The target is acyl carrier protein from Bacteroidota: MENKTNQRTLYKVLRKTGVRRDRIKLEASFTDDLNFDQVDWALFVFYLEGLFKIQLEDQEITELSLVNDTLEIVNKRTKVEFS

The starting binder is a nanobody (VHH), numbered sequentially along its chain: EVQLVESGGGQVETGGSLRLSCQASGSTFSKYAMAWFRQRPGKEREFVATINSKGTRTTYGSSVKGRFTISRDNAKSTVYLQMNSLKPEDTAVYYCYAFGPRGFSWGQGTQVTVSS

This is the structural model for those sequences.
Amino acid sequence: MENKTNQRTLYKVLRKTGVRRDRIKLEASFTDDLNFDQVDWALFVFYLEGLFKIQLEDQEITELSLVNDTLEIVNKRTKVEFS
Amino acid sequence: EVQLVESGGGQVETGGSLRLSCQASGSTFSKYAMAWFRQRPGKEREFVATINSKGTRTTYGSSVKGRFTISRDNAKSTVYLQMNSLKPEDTAVYYCYAFGPRGFSWGQGTQVTVSS
């Protein structure tokens, strides 16, 4: 079985958070392009942790600016994390 | 740091109502978005409802929309979940969740059991 791409799963997280598919890009800013408010962040973090089965540190959450920043974090976590 | 304690769970018949409360202590509650999640038997936690810090925006999971209402009283540092028209499928542990300036916190959960 080919490995699932973390990008595809991340886009699923964004769609579950309520982001329209046509607005999802790796270069998109959460606040400036996707207009995340407190509700969007709460849902995003919940789904991100659930679908990737990780727990983010508070510092990691505050560092997220672009969608790509999230992909970088999950790539590190899934590369090192084995059950 | 914010600490959360849920209450109001219990057993109720199908079609009944319950009101859950979540009391916050510690940090400034009014800066936190609040949410309810639940974990049904054998399932992962799922989203139920969320409300922003000012109480001006709410969002609901599709299975509870129209039946559940989230609200908050910032003066009492409390968030509520009014659950109407309850179904056996609503049986779960309900968790309060806070997201704000210092990350997030979970409550310990309160059991809701809906009998047929």
């Amino acid at each position: 079985m080919e490995n699932k791409t973390n990008q595809r799963t991340l886009y699923k997280v964004l769609r579950k958070t309520g982001v329209r598919r046509d607005r999802i890009k790796l270069e998109a800013s959460f606040t400036d392009d996707l207009n995340f408010d407190q509700v969007d962040w709460a849902l995003f973090v919940f789904y991100l942790e659930g679908l990737f089965k990780i727990q983010l540190e508070d510092q990691e959450i505050t560092e997220l600016s672009l969608v790509n920043d999230t992909l970088e974090i999950v790539n590190k976590r899934t590369k090192v994390e084995f059950s | 740091e914010v600490q959360l304690v849920e209450s109001g769970g219990g057993q109720v018949e199908t079609g009944g109502s319950l009101r859950l409360s979540c009391q916050a202590s510690g940090s400034t509650f009014s800066k936190y978005a609040m949410a309810w999640f639940r974990q049904r038997p054998g399932k992962e936690r799922e989203f139920v409802a969320t409300i922003n810090s000012k109480g001006t925006r709410t969002t609901y999971g599709s299975s509870v929309k129209g039946r559940f209402t989230i609200s908050r009283d910032n003066a009492k540092s409390t968030v509520y979940l009014q659950m109407n028209s309850l179904k056996p499928e609503d049986t779960a542990v309900y968790y309060c969740y806070a997201f704000g300036p210092r990350g997030f916190s979970w409550g310990q959960g309160t059991q809701v059991t809906v009998s047929s």

Every structure and effect described here is computed rather than measured, with outcomes judged by a score for the predicted interface.

## Step 1: N52E + R57H

Both substitutions lie in the binder's CDR2. N52 only grazes target Q38 and V39, while R57 rests against target D37 and V39 and forms salt bridges with D37 and D40. Predicted binding is about the same, so the starting design remains the baseline. E52 stays peripheral, and H57 makes just a hydrogen bond to D37. The salt bridges appear dispensable, at least in this pairing.

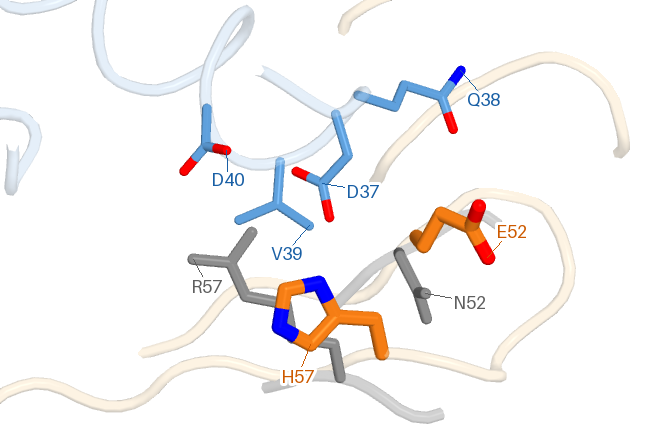
R57H and N52E near target D37, Q38, V39 and D40, with old side chains in gray, new ones in orange and target residues in blue. In every panel, a dashed line is a polar contact in that particular model; some don't hold up in repeat predictions, and the text doesn't count them.

## Step 2: S53A + G100R

S53 in CDR2 hydrogen-bonds to target Q38 through both backbone and side chain, and G100 in CDR3 has no stable contact. The pair scores level with the baseline and is not kept. A53 retains the backbone bond, and R100 brushes target D58. Binder R102 gains a backbone hydrogen bond to D58 while binder F99 loses target I61, so gains and losses may cancel.

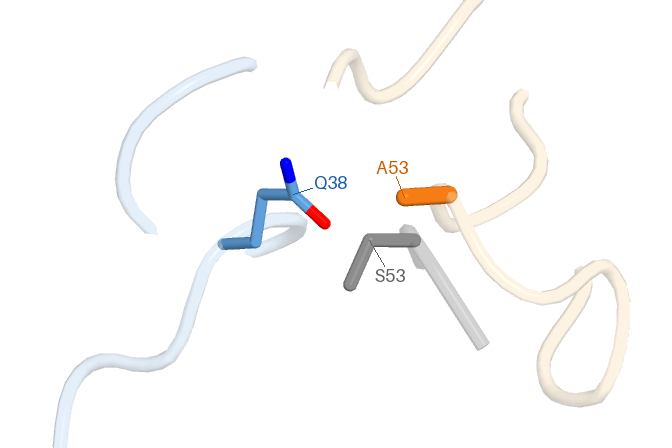
S53A beside target Q38.

## Step 3: N52K

Lysine replaces binder N52, at the fringe of target Q38 and V39. This variant is expected to be a weaker binder and is dropped. It cannot be placed reliably on the target, so contacts offer no explanation. Glutamate is tolerated here in step 1, which suggests that nearby target acids do not automatically make a positive charge useful.

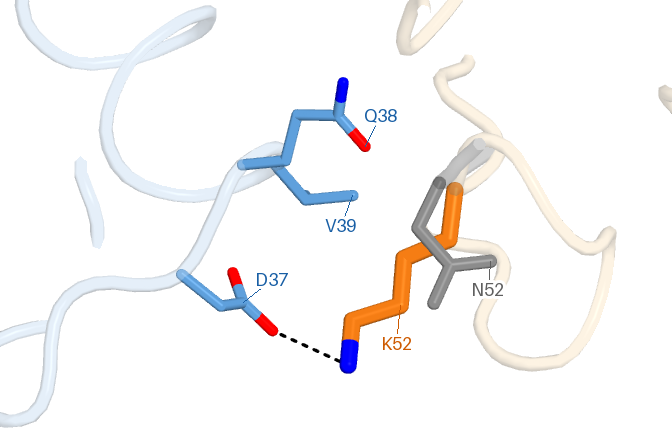
N52K near target D37, Q38 and V39.

## Step 4: Y32F

Y32 in CDR1, in light contact with target Q38, loses its hydroxyl. Predicted binding is essentially unchanged, and the baseline stands. F32 meets Q38 just as lightly, so the hydroxyl probably contributes little.

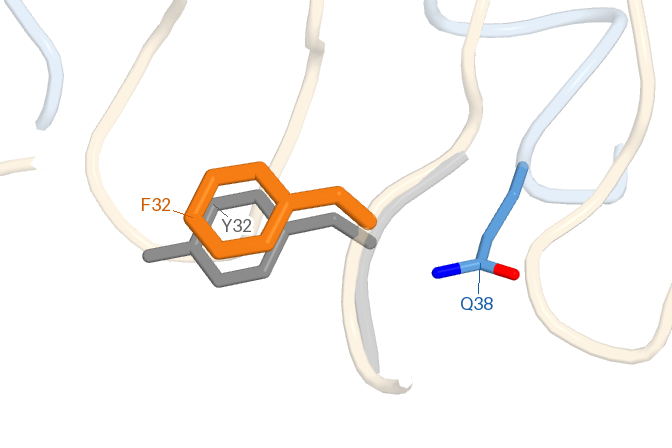
Y32F beside target Q38.

## Step 5: Y97E

Y97, at the start of CDR3, lies against target A42. Glutamate here gives a poorer predicted binder, and tyrosine stays. No dependable pose emerges, but a plausible reason is the cost of putting a charge where an aromatic ring covers a nonpolar part of a target helix.

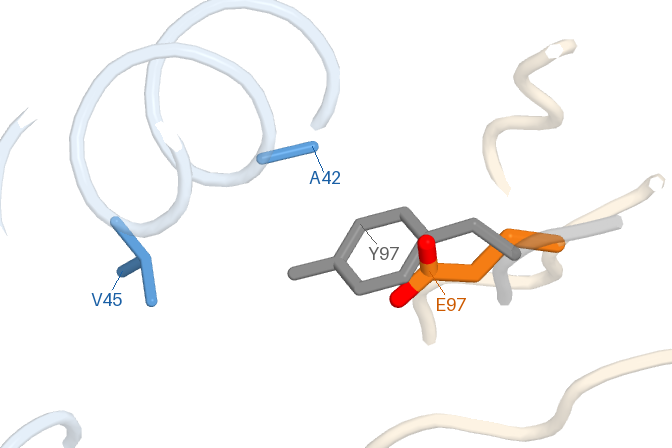
Y97E near target A42 and V45.

## Step 6: R57K

This substitution keeps the charge of binder R57, which touches target V39 and pairs with D37 and D40. The score hardly moves, and arginine is retained. K57 holds only the salt bridge to D37. As in step 1, a polar link to D37 seems to serve about as well as arginine's wider network.

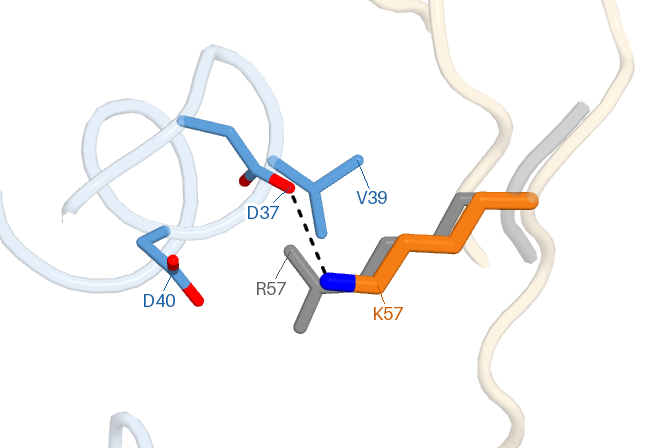
R57K near target D37, V39 and D40.

## Step 7: T50Y + Y97F

T50 in CDR2 sits against target V39, and binder Y97 against target A42. The pair is inferior by the score and is set aside. Its binding geometry is uncertain. A bulky ring at position 50 may crowd the target, or the hydroxyl at 97 may matter, and this step cannot separate the two.

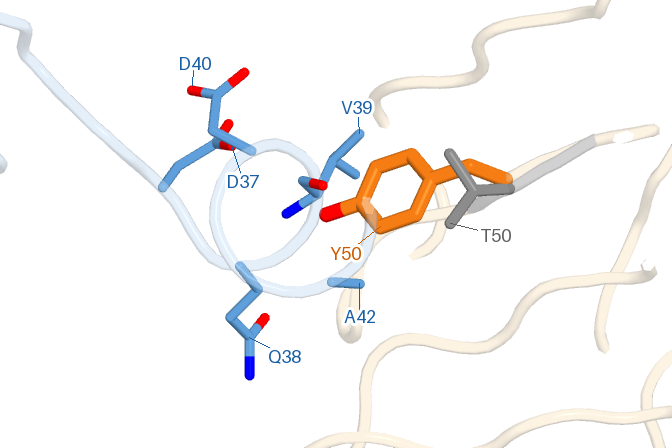
T50Y, with the variant laid onto the earlier design's pose, near target D37, Q38, V39, D40 and A42.

## Step 8: F104Y

F104 in CDR3 lays its ring against target V45, E49 and I61. With a hydroxyl added, predicted binding is much stronger, and this design becomes the baseline. Y104 still contacts V45 and E49, though not I61 in this model, and now hydrogen-bonds to E49. Tyrosine likely suits this mixed surface because its ring covers the valine while its hydroxyl gives the carboxylate a partner.

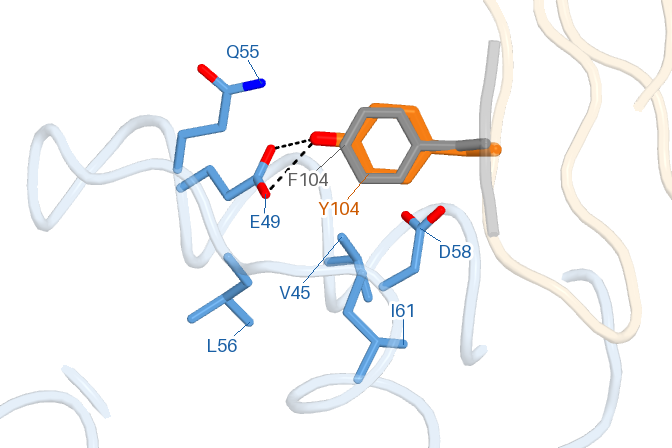
F104Y among target V45, E49, Q55, L56, D58 and I61.

## Step 9: Y32R + F99Y

Binder Y32 skims target Q38, while F99 in CDR3 nestles against target W41, A42 and V45. The variant is a comparable predicted binder, and neither substitution is carried forward. Both new residues repeat the old contacts. Unlike the hydroxyl at 104, the one at 99 finds no hydrogen-bond partner on the target, which may be why no gain appears.

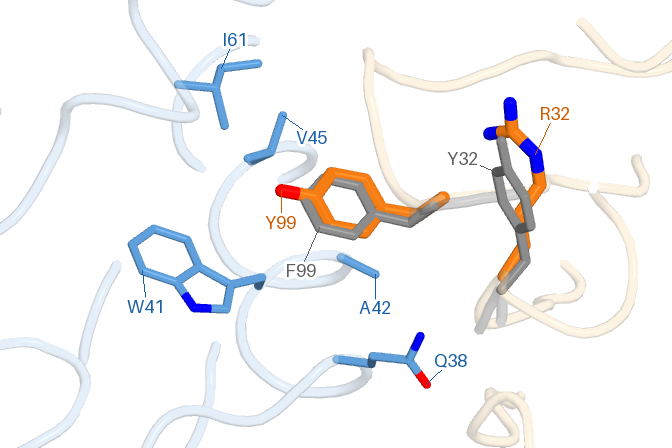
F99Y and Y32R near target Q38, W41, A42, V45 and I61.

## Step 10: G103R

G103 in CDR3 has only glancing contact with target D58. Predicted binding is weaker with arginine, so glycine stays. R103 leans on D58 and makes a backbone hydrogen bond to it, so the contacts do not explain the decline. The loop may depend on a backbone shape that glycine adopts more easily.

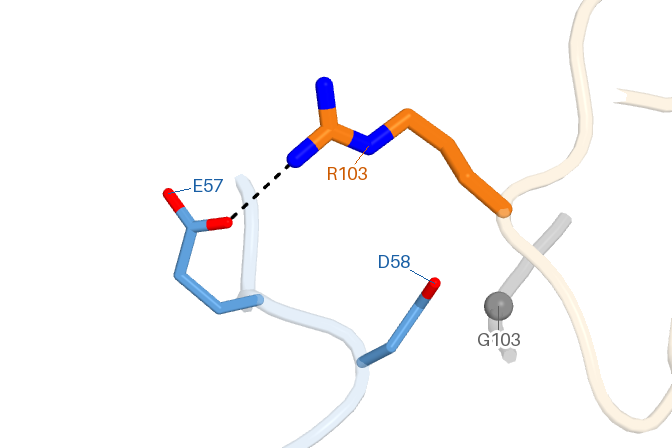
G103R, with the old binder laid onto the new pose, near target E57 and D58.

## Step 11: T58I + P101R

Neither T58 in CDR2 nor P101 in CDR3 touches the target consistently. The double variant is expected to be a stronger binder and becomes the baseline. I58 still has no stable contact, and R101 only just reaches target T62, so the contacts explain little. Removing proline may free CDR3 to settle differently, but neither substitution can be credited alone.

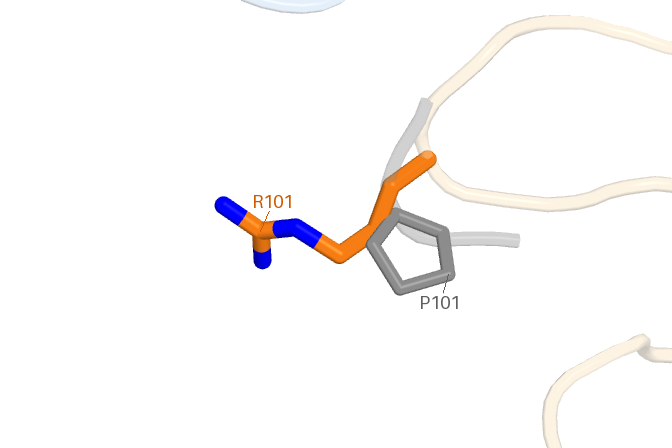
P101R, with no target residue close enough to be drawn.

## Step 12: G100S

Serine replaces binder G100, which has no lasting target contact. The result is superior by the score and is adopted as the baseline. S100 merely brushes target I61, but its neighbors engage: F99 regains its packing against I61, and R101 hydrogen-bonds to the backbone of I61 and pairs backbone to backbone with target T62. Serine probably acts indirectly, favoring a loop shape that presents these residues well. Arginine at 100 brings no net gain in step 2, though there it accompanies S53A and precedes a proline.

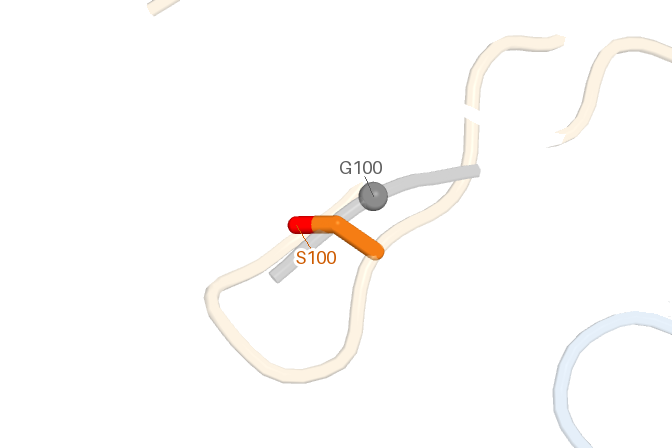
G100S, with no target residue near enough to be shown.

## Step 13: A33G + G103A

A33 in CDR1 rests on target Q38, and binder G103 grazes target D58. Together the substitutions give a far poorer predicted binder and are discarded. G33 keeps only a faint contact with Q38, and A103 gains nothing at D58. Lost packing at 33 and loop strain at 103 are both plausible, the latter in line with step 10, but their shares are unknown.

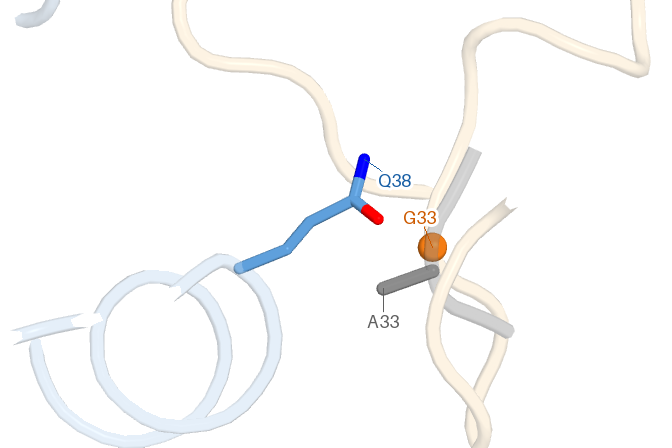
A33G beside target Q38.

## Step 14: Y104F

In the current baseline, binder Y104 contacts target V45, E49 and I61 and hydrogen-bonds to E49. Reverting to phenylalanine weakens predicted binding, so tyrosine stays. F104 keeps V45 and I61 but loses E49. Binder F99 also leaves I61, and binder R101 loses its backbone pairing with target T62. Together with step 8, this points to the value of the hydroxyl, which may also steady the rest of the loop.

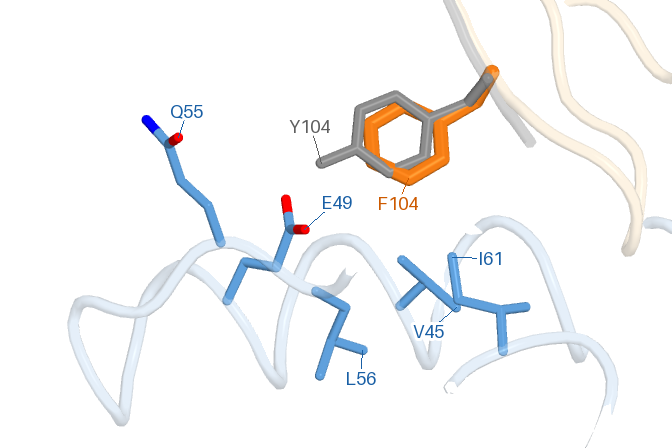
Y104F among target V45, E49, Q55, L56 and I61.

## Step 15: F99L

Binder F99 spans target W41, A42, V45 and I61. The leucine variant is expected to be a much weaker binder and is not kept. L99 reaches only W41 and A42. Although binder Y97 now settles against A42, binder R101 loses its contact with W41, its hydrogen bond to I61 and its backbone pairing with target T62. Since tyrosine is tolerated in step 9, this patch seems to need the breadth of an aromatic ring.

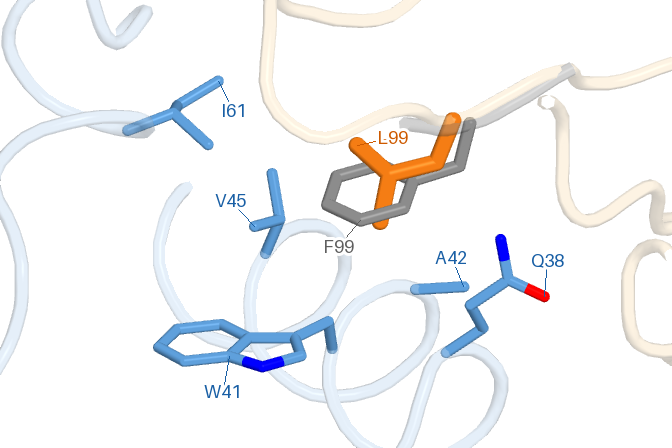
F99L near target Q38, W41, A42, V45 and I61.

## Step 16: Y97A

Binder Y97 touches target A42 and V45 only lightly in the baseline. With alanine, predicted binding is weaker, and the baseline holds. A97 has no stable contact, and the interface shifts. Binder T59 gains target L43, binder R102 gains target D58, and binder Y104 hydrogen-bonds to the backbone of A42. Meanwhile, binder R45 and F99 lose target F46 and I61, respectively, and binder R101 loses its backbone pairing with target T62. Y97 may therefore act mainly as a support for its neighbors.

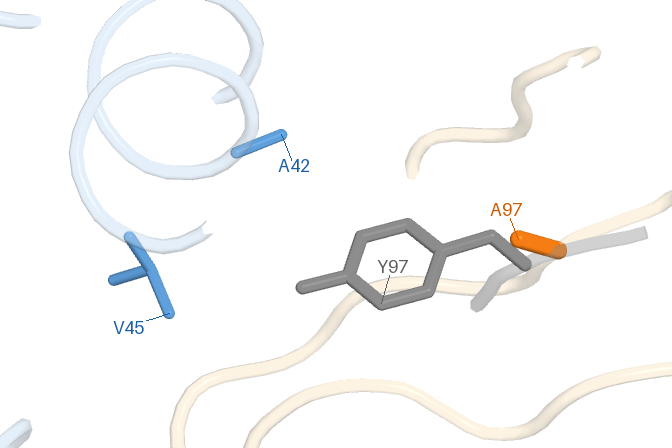
Y97A near target A42 and V45.

## What the target wants

The best design carries T58I + G100S + P101R + Y104 in place of the original F104. It is a far better predicted binder than the start, with a confidently modelled interface: EVQLVESGGGQVETGGSLRLSCQASGSTFSKYAMAWFRQRPGKEREFVATINSKGTRITYGSSVKGRFTISRDNAKSTVYLQMNSLKPEDTAVYYCYAFSRRGYSWGQGTQVTVSS

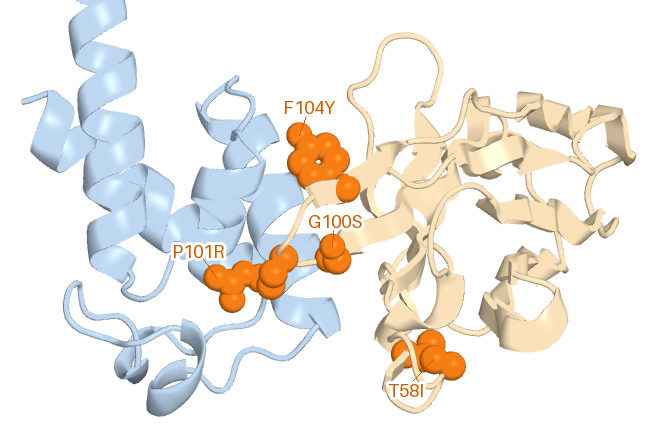
The final complex, with the target in pale blue, the binder in pale orange and side chains that differ from the start as orange spheres.

The predictions favor a CDR3 with an aromatic ring at 99, covering target W41, A42, V45 and I61, and a tyrosine at 104 that hydrogen-bonds to target E49. They also favor binder S100 alongside R101, which in the final model lies against target W41 and I61 and hydrogen-bonds to the target backbone at I61, T62 and L64. Binder I58 is carried along without separate evidence of benefit.

Around this core, binder K31, A33 and S53 hold target Q38, and binder T50 and F47 cover the target's V39 and L43 patch. Framework residues F37, R45 and W106 surround target F46, and framework E44 pairs with target K53, though these framework positions are untested. Binder position 57 accepts several polar partners for target D37, and position 32 also appears tolerant.

The predictions disfavor leucine at binder position 99, loss of the hydroxyl at 104, a small or acidic residue at 97, lysine at 52 and arginine at 103. Paired substitutions also suggest caution about enlarging binder T50, shrinking A33 or giving G103 even a small side chain.